The binder, an antibody Fv, covers a patch of exposed strands on a bacterial DUF4160 domain-containing protein, along with an adjoining loop and helix. The strands present aromatic side chains among charged, mostly acidic ones, while the helix presents basic ones. Structures and outcomes alike are computed, and none has experimental confirmation.

Target sequence: MQKSGLCYEKFVTNEMPMPTVLLLLGWRLFFYANEGSEPIHIHCRKGDMECKFWLNTQSFDIEEAFSFNVTRAEKRVIRKIIFEHFEYIEKQWELFQGGRNEKTRR

Starting binder: VH: QVQLVQSGAEVKKPGASVKVSCKASGYTFTRYPIHWVRQAPGQGLEWVGWIIISEDRTFYAQKFRGRVTMTRDTSISTAYMELSRLRSDDTAVYYCARFVGISSSDDPVEAPWGRGTLVTVSS VL: QAVLTQPPSVSGAPGQRVTISCTGSSSNGGELSPVHWYQQLPGTAPKLLIYEDDYRASGVPDRFSGSKSGTSASLAITGLQAEDEADYYCQSGDRSSRGSVFGGGTQLTVL

Folding the sequences together gives this model.
Amino acid sequence: MQKSGLCYEKFVTNEMPMPTVLLLLGWRLFFYANEGSEPIHIHCRKGDMECKFWLNTQSFDIEEAFSFNVTRAEKRVIRKIIFEHFEYIEKQWELFQGGRNEKTRR
Amino acid sequence: QVQLVQSGAEVKKPGASVKVSCKASGYTFTRYPIHWVRQAPGQGLEWVGWIIISEDRTFYAQKFRGRVTMTRDTSISTAYMELSRLRSDDTAVYYCARFVGISSSDDPVEAPWGRGTLVTVSS
Amino acid sequence: QAVLTQPPSVSGAPGQRVTISCTGSSSNGGELSPVHWYQQLPGTAPKLLIYEDDYRASGVPDRFSGSKSGTSASLAITGLQAEDEADYYCQSGDRSSRGSVFGGGTQLTVL
Repeated sequence: MQKSGLCYEKFVTNEMPMPTVLLLLGWRLFFYANEGSEPIHIHCRKGDMECKFWLNTQSFDIEEAFSFNVTRAEKRVIRKIIFEHFEYIEKQWELFQGGRNEKTRR
Repeated sequence: QVQLVQSGAEVKKPGASVKVSCKASGYTFTRYPIHWVRQAPGQGLEWVGWIIISEDRTFYAQKFRGRVTMTRDTSISTAYMELSRLRSDDTAVYYCARFVGISSSDDPVEAPWGRGTLVTVSS
Repeated sequence: QAVLTQPPSVSGAPGQRVTISCTGSSSNGGELSPVHWYQQLPGTAPKLLIYEDDYRASGVPDRFSGSKSGTSASLAITGLQAEDEADYYCQSGDRSSRGSVFGGGTQLTVL
């Protein structure tokens, strides 16, 4: 499903370049198509707030890549969501990477 | 240690373009965005834009849209800012900076800046 | 576009407390985005002092502190020292551009 704002999905026919992983407390957690292989990460959006975190699966920790207009209170909320759903996000990342790799091969 | 090393000073004529480089070391270059900030002589800091390195995604201040392009080459850990159709009021020191990304587990928080690149635009 | 207003200058004697305000005038319907503060000594690049309203950056003495309430933020410097003479800038998000903006800067003079 395409989303308004950062959507250039017109270049990716019938693909879901920004699949939703979770919707919780107004936050949308999603993956974002990009070039090359990246370490596991998650994009988060709520209204005009947007952020990205790297997941360290060895230490079960996260590291902020960036944030736009995210308040401290909401950053605590989104970090809690990510930690509480860490294994689920990890599993969904593996599925997303498998689907992407098959499509780029074709 | 984290470092951002910028290219040397440039002297340009009005109408020309300049491309400033910023080579990162001491961290994984694709992990954090790079911001570009300028400072005209005797003036304050002015945000030019930023690039999310991992996604090659850019955001520019409205004042610079249409004249600035920010790029990166991940193979040499280098970010670039190109400013075209230069005017005399583009004379400034141009900084690259890695703004703070917050890690809850690891301190210290570092926000390194390059030493700046003086771009002088004169007829 | 968001605008951050700082006083152009402040001054204080050694040992005193000074504050530098940072006020948003074109906010996105409310409170400032997280605010960061930078010190710029003459002839040098800016250096981060305070991030996300009130956290001190590594190596910054605890006599520097930040706060934010509504559309206004403040940097406080206690026990003022001669080496604190510098320019100070606040920075916050600009939701309309999904980017950032700096305040105009404040020149601190130690008397």

Numbering is sequential along each chain and follows no antibody scheme. Binder residues are marked heavy or light. Each variant is ranked against the parent sequence, meaning the best design up to that point.

Of the two, the parent sequence and the light D54Y variant, the parent is predicted to bind far better. Light D54, in CDR-L2, forms a salt bridge with target R72 on the helix. The variant cannot be placed reliably on the target, plausibly because a bulky, neutral tyrosine cannot replace that charge pair.

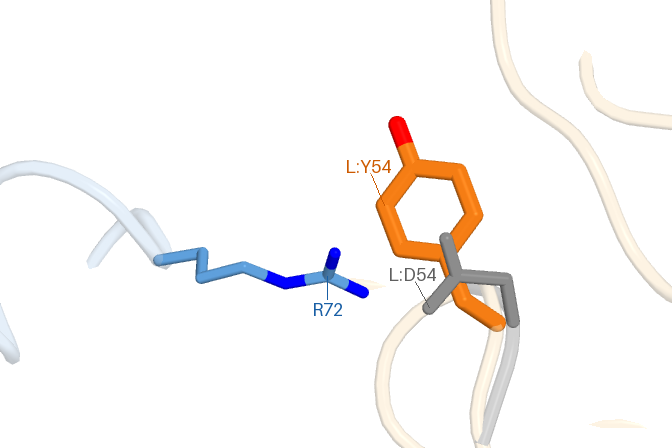
Light D54Y laid onto the parent's pose, with the old side chain in gray, the new one in orange and target R72 in blue. Throughout, dashed lines are the polar contacts of just the one model drawn; only those that persist from model to model count as bonds in the text.

With heavy F59D, in CDR-H2, predicted affinity holds steady, and the parent sequence stays. The phenylalanine rests against target F68, whereas the aspartate sits near the like charge of target E50. Heavy H35 now contacts target F68, which may offset the loss of the ring.

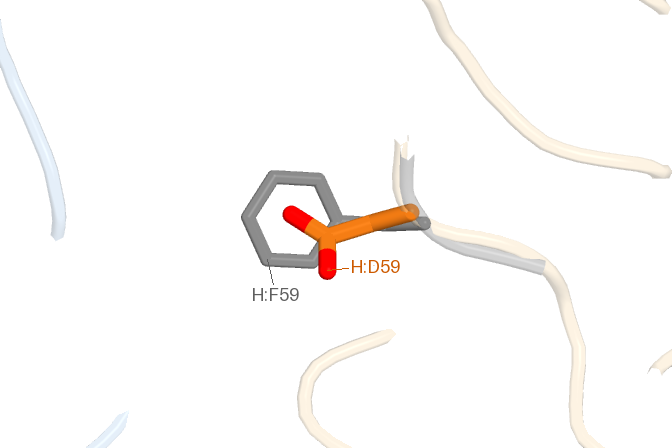
Heavy F59D, with the parent laid onto the variant's pose.

If light S33N is introduced, binding is expected to stay about the same, so it is not kept. The CDR-L1 serine only grazes target N69; asparagine lies against it and hydrogen-bonds to target D48. Light R95 meanwhile loses its contact with target D48, so gain and loss may cancel.

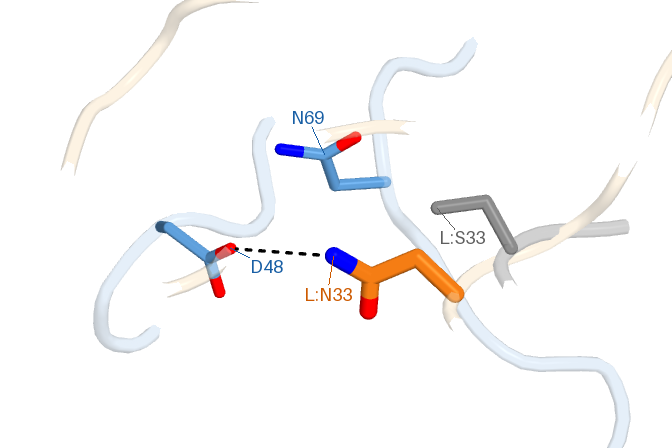
Light S33N with target D48 and N69.

Heavy R31G greatly weakens predicted binding. This CDR-H1 arginine leans on target W54, hydrogen-bonds to it through its own backbone and forms a salt bridge with target E63. Glycine yields no dependable binding geometry, perhaps because it both removes the side chain covering the tryptophan and loosens the loop.

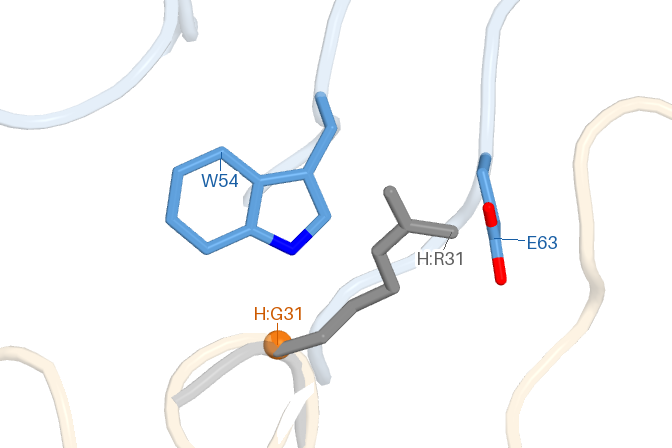
Heavy R31G laid onto the parent's pose, with target W54 and E63.

Heavy P33R: a far worse binder in the prediction. The CDR-H1 proline sits against target F66, and with arginine the arrangement of the complex becomes uncertain. A long, charged side chain probably fits poorly where a compact, nonpolar ring meets an aromatic one.

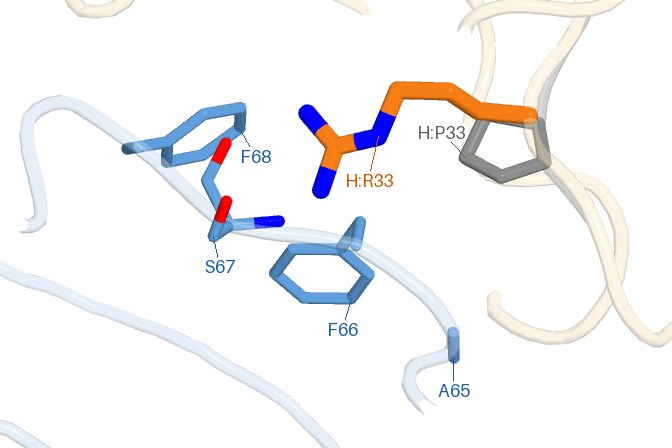
Heavy P33R laid onto the parent's pose, with target A65, F66, S67 and F68.

Heavy P33G is flagged for a large predicted loss of affinity. Glycine has no side chain to take the proline's place against target F66, and this variant also lacks a reliable placement. Excess bulk cannot explain both losses, which suggests that the proline's own shape or rigidity matters.

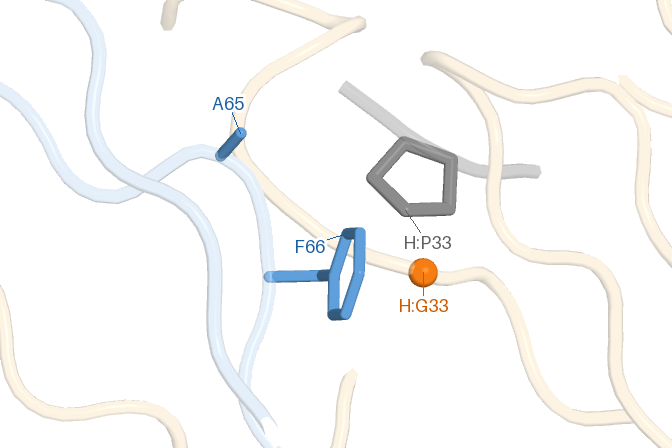
Heavy P33G with target A65 and F66.

Between the parent sequence and the heavy Y32G variant, neither is the better predicted binder, and the parent stays. The CDR-H1 tyrosine hydrogen-bonds to target E63, while glycine merely brushes target A65. That bond appears dispensable, possibly because heavy R31 also pairs with target E63.

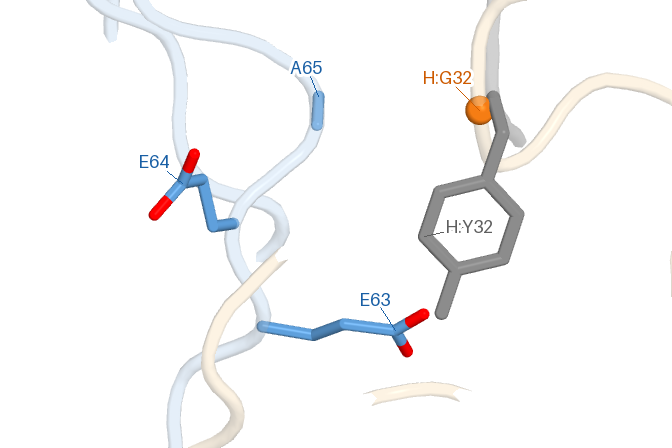
Heavy Y32G with target E63, E64 and A65.

When the binder is modified by heavy E55L, its computed affinity falls steeply. The CDR-H2 glutamate lies against target Y32 and H43, hydrogen-bonds to that histidine and forms a salt bridge with target K52. Leucine is similar in size but can make neither polar interaction, a likely reason that no clear binding mode emerges.

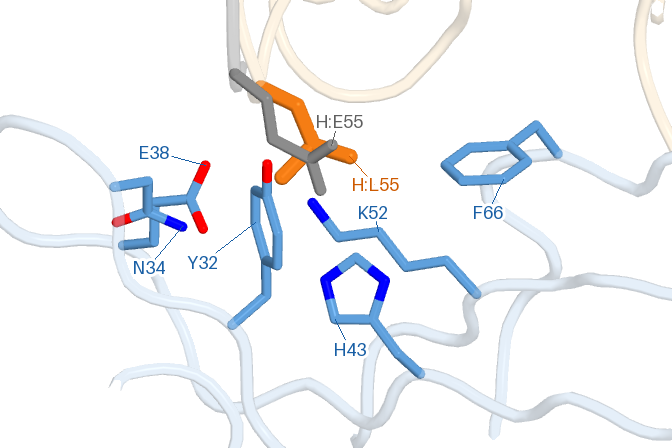
Heavy E55L laid onto the parent's pose, with target residues including Y32, H43 and K52.

If light E52I is introduced, the predicted verdict is severe impairment. Although close to the acidic target E64, this CDR-L2 glutamate forms a salt bridge with target K75, and its backbone hydrogen-bonds to target R72. The isoleucine variant has no trustworthy pose, suggesting that the attraction to the lysine outweighs the nearby repulsion.

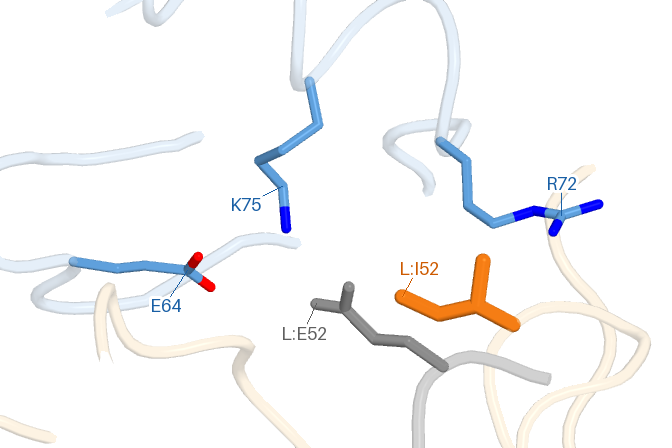
Light E52I with target E64, R72 and K75.

Heavy F59V has no appreciable effect on modelled binding and is not carried forward. Valine gives up the contact with target F68 without finding a lasting one of its own, and heavy E55 comes near the like-charged target E38. With aspartate also tolerated here, the phenylalanine seems to contribute little.

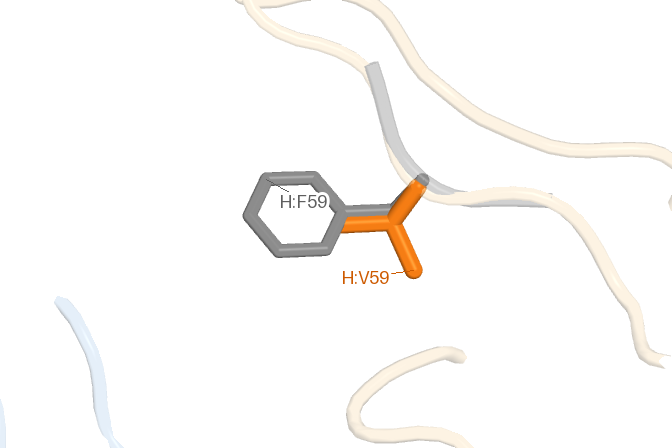
Heavy F59V, with the parent laid onto the variant's pose.

Light D54E: a worse predicted binder. Glutamate keeps the charge that pairs with target R72 and adds only a methylene group, yet the variant cannot be positioned with confidence. The loss is smaller than with tyrosine, so charge probably helps while the shorter reach of aspartate also matters.

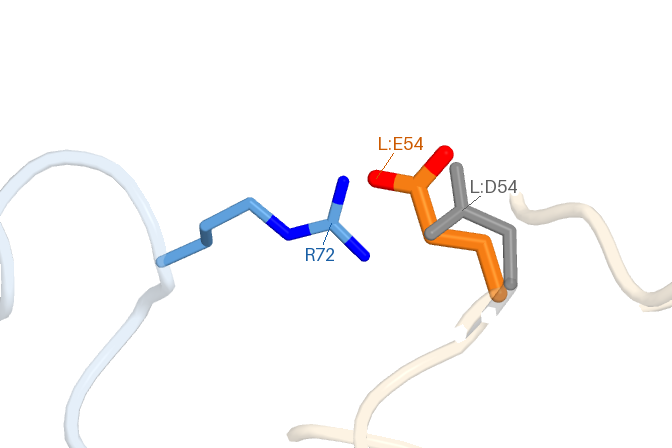
Light D54E laid onto the parent's pose, with target R72.

Light P34S is flagged for a predicted affinity gain and enters the parent sequence. The CDR-L1 proline rests on target V70 and T71; serine instead hydrogen-bonds to the backbone of target V70 through both its side chain and its backbone. Proline has neither a hydroxyl nor an amide hydrogen to offer. New CDR-H3 contacts may contribute too: heavy I102 meets target K75, and the backbones of heavy I102 and S103 bond to target E64 and R79, respectively.

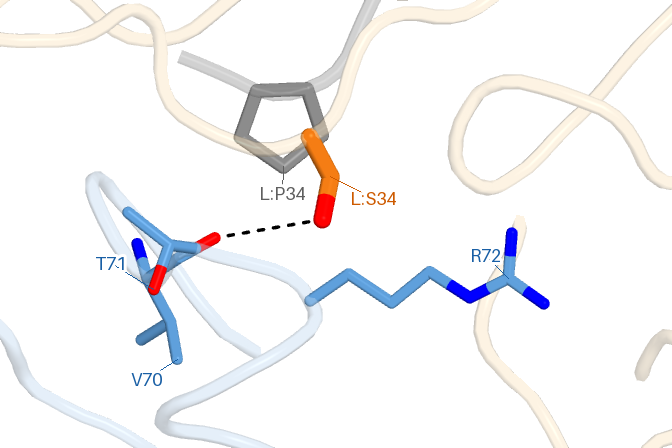
Light P34S with target V70, T71 and R72.

Of the updated parent sequence and its light E52W variant, the parent is by far the better predicted binder. Tryptophan spreads over target V70, R72 and K75, but the salt bridge to the lysine and the backbone bond to the arginine disappear. Heavy I102 gains packing against target F53 and E64, while light E31 and S33 lose it at target T71 and V70. As with isoleucine, nonpolar surface seems a poor substitute for the charge.

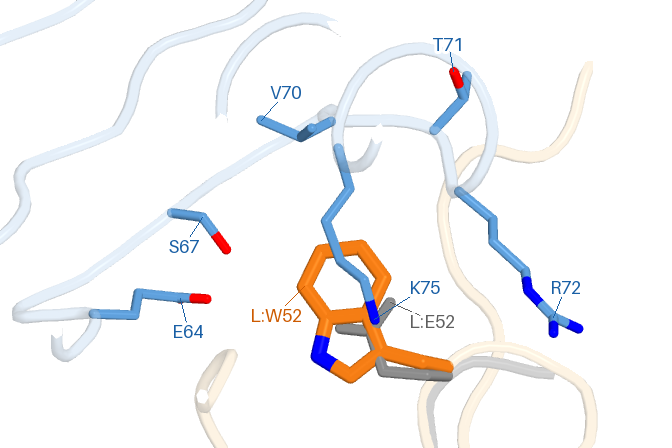
Light E52W with target residues including V70, R72 and K75.

With heavy F99Y, in CDR-H3, predicted affinity rises, and the variant becomes the parent sequence. Phenylalanine has no consistent target contact here. Tyrosine lies against target E64 and F66 and hydrogen-bonds to target E64 and S67, including the serine's backbone, so the added hydroxyl probably anchors the ring. Elsewhere, heavy S54, E55 and F59 gain contacts with target W54, F66 and F68, respectively. Heavy I102 leaves target K75, and the backbone bonds from heavy S103 to target R79 and from light D94 to target N69 are lost.

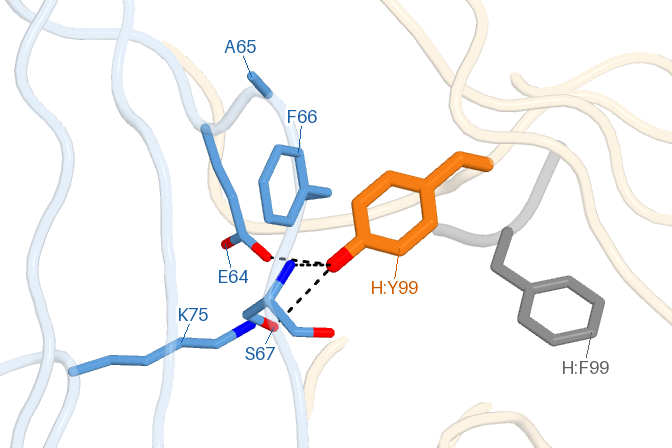
Heavy F99Y with target residues including E64, F66 and S67.

If heavy Y99N is introduced, binding is expected to suffer. Asparagine only skims target A65 and F66 and makes none of the tyrosine's hydrogen bonds. The backbone bonds from heavy I102 to target E64 and from light E52 to target R72 also go. A polar group apparently needs the length of the ring to reach its partners.

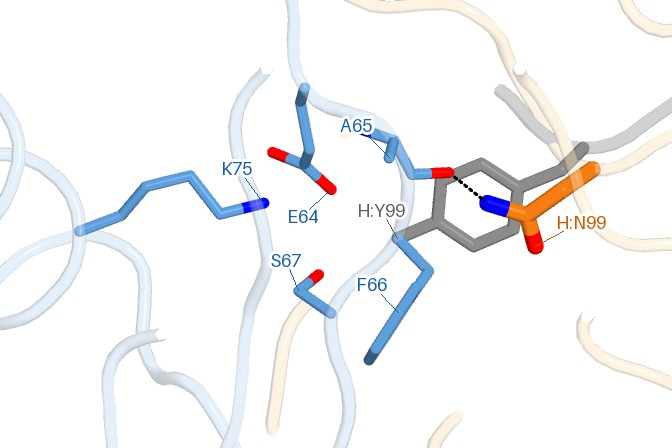
Heavy Y99N with target residues including E64, A65, F66 and S67.

Heavy D107R improves predicted binding and is carried forward. The CDR-H3 aspartate has no persistent target contact, and arginine only just reaches target E63, so direct contacts do not explain the gain. Reversing the charge near the acidic target E63 and E64 may help at longer range.

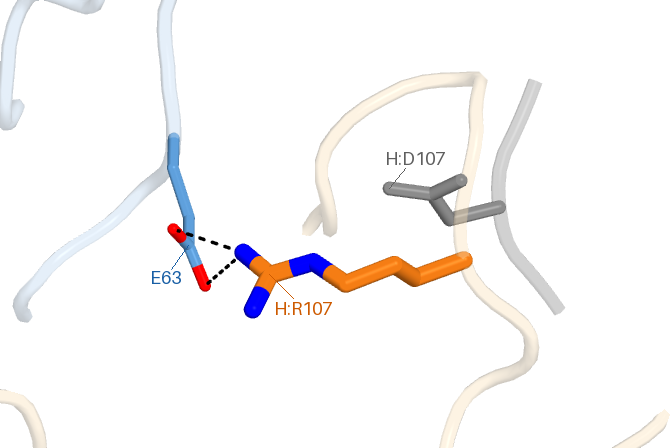
Heavy D107R with target E63.

Heavy G101Y: a binder predicted to be worse. The CDR-H3 glycine scarcely meets target E64, whereas tyrosine presses against target E63 and E64 and hydrogen-bonds to the former. However, heavy I102 loses its backbone bond to target E64. The larger residue may distort the loop at a cost its new contacts cannot repay.

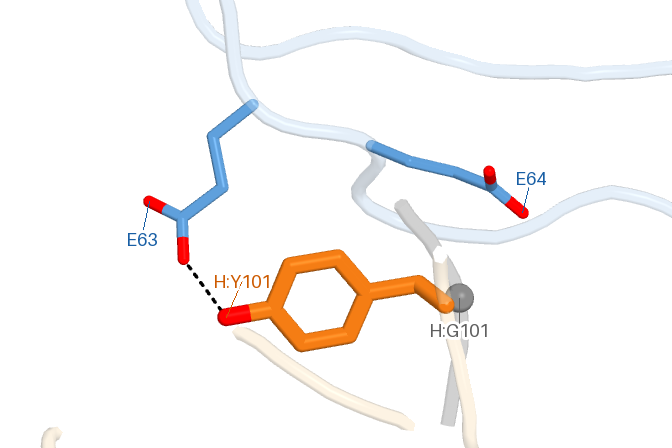
Heavy G101Y with target E63 and E64.

Heavy R31L is flagged as roughly neutral for predicted affinity, and the parent sequence keeps its arginine. Leucine loses the salt bridge with target E63 but preserves both the packing and the backbone bond at target W54. Set beside the glycine variant, this suggests that a side chain against the tryptophan matters more than the charge.

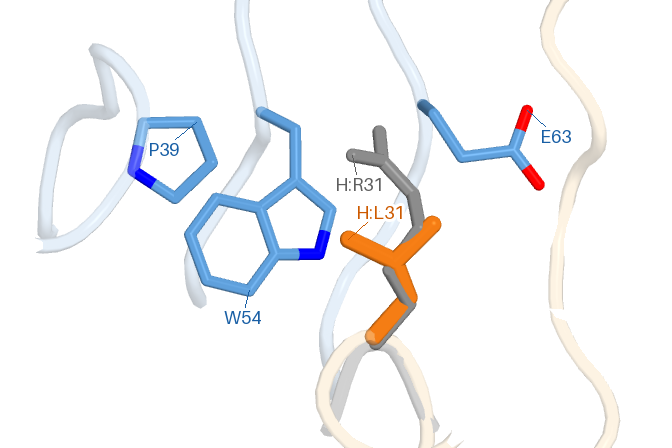
Heavy R31L with target P39, W54 and E63.

The best design of the series carries light P34S, heavy F99Y and heavy D107R. It is predicted to bind far better than the starting binder, and its interface is modelled with confidence.

Final binder: VH: QVQLVQSGAEVKKPGASVKVSCKASGYTFTRYPIHWVRQAPGQGLEWVGWIIISEDRTFYAQKFRGRVTMTRDTSISTAYMELSRLRSDDTAVYYCARYVGISSSDRPVEAPWGRGTLVTVSS VL: QAVLTQPPSVSGAPGQRVTISCTGSSSNGGELSSVHWYQQLPGTAPKLLIYEDDYRASGVPDRFSGSKSGTSASLAITGLQAEDEADYYCQSGDRSSRGSVFGGGTQLTVL

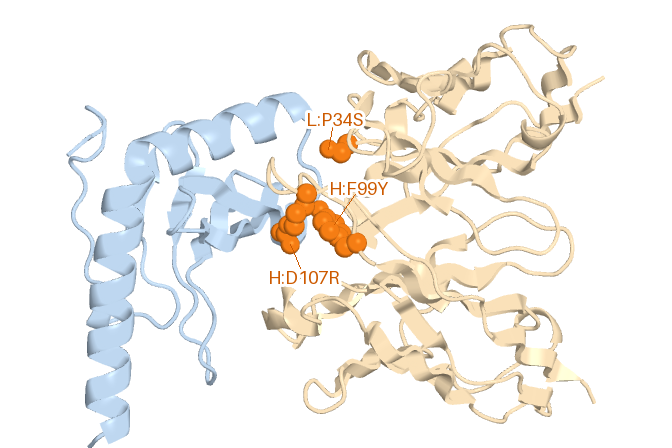
The whole final complex, with the target in pale blue, the binder in pale orange and the side chains that differ from the start as orange spheres.

Along the target's strands, the predictions favor close packing supported by well-placed polar groups. That means proline at heavy 33 against target F66, a substantial side chain such as arginine or leucine at heavy 31 against target W54, and tyrosine at heavy 99 reaching target E64 and S67. Nearby, they prefer glycine to tyrosine at heavy 101 and arginine to aspartate at heavy 107. Beside the target's loop they prefer serine to proline at light 34, although its bonds to target V70 are not among the final design's contacts. Heavy 32, heavy 59 and light 33 tolerate the substitutions tried.

Opposite the target's basic residues, the predictions favor acids: heavy E55 for target K52, light E52 for target K75, and the short light D54 for target R72. The changes to avoid, by these predictions, are trading those acids for hydrophobic or aromatic residues, cutting heavy 31 or 33 back to glycine, shortening heavy 99, and adding bulk at heavy 101, even when that bulk brings new contacts.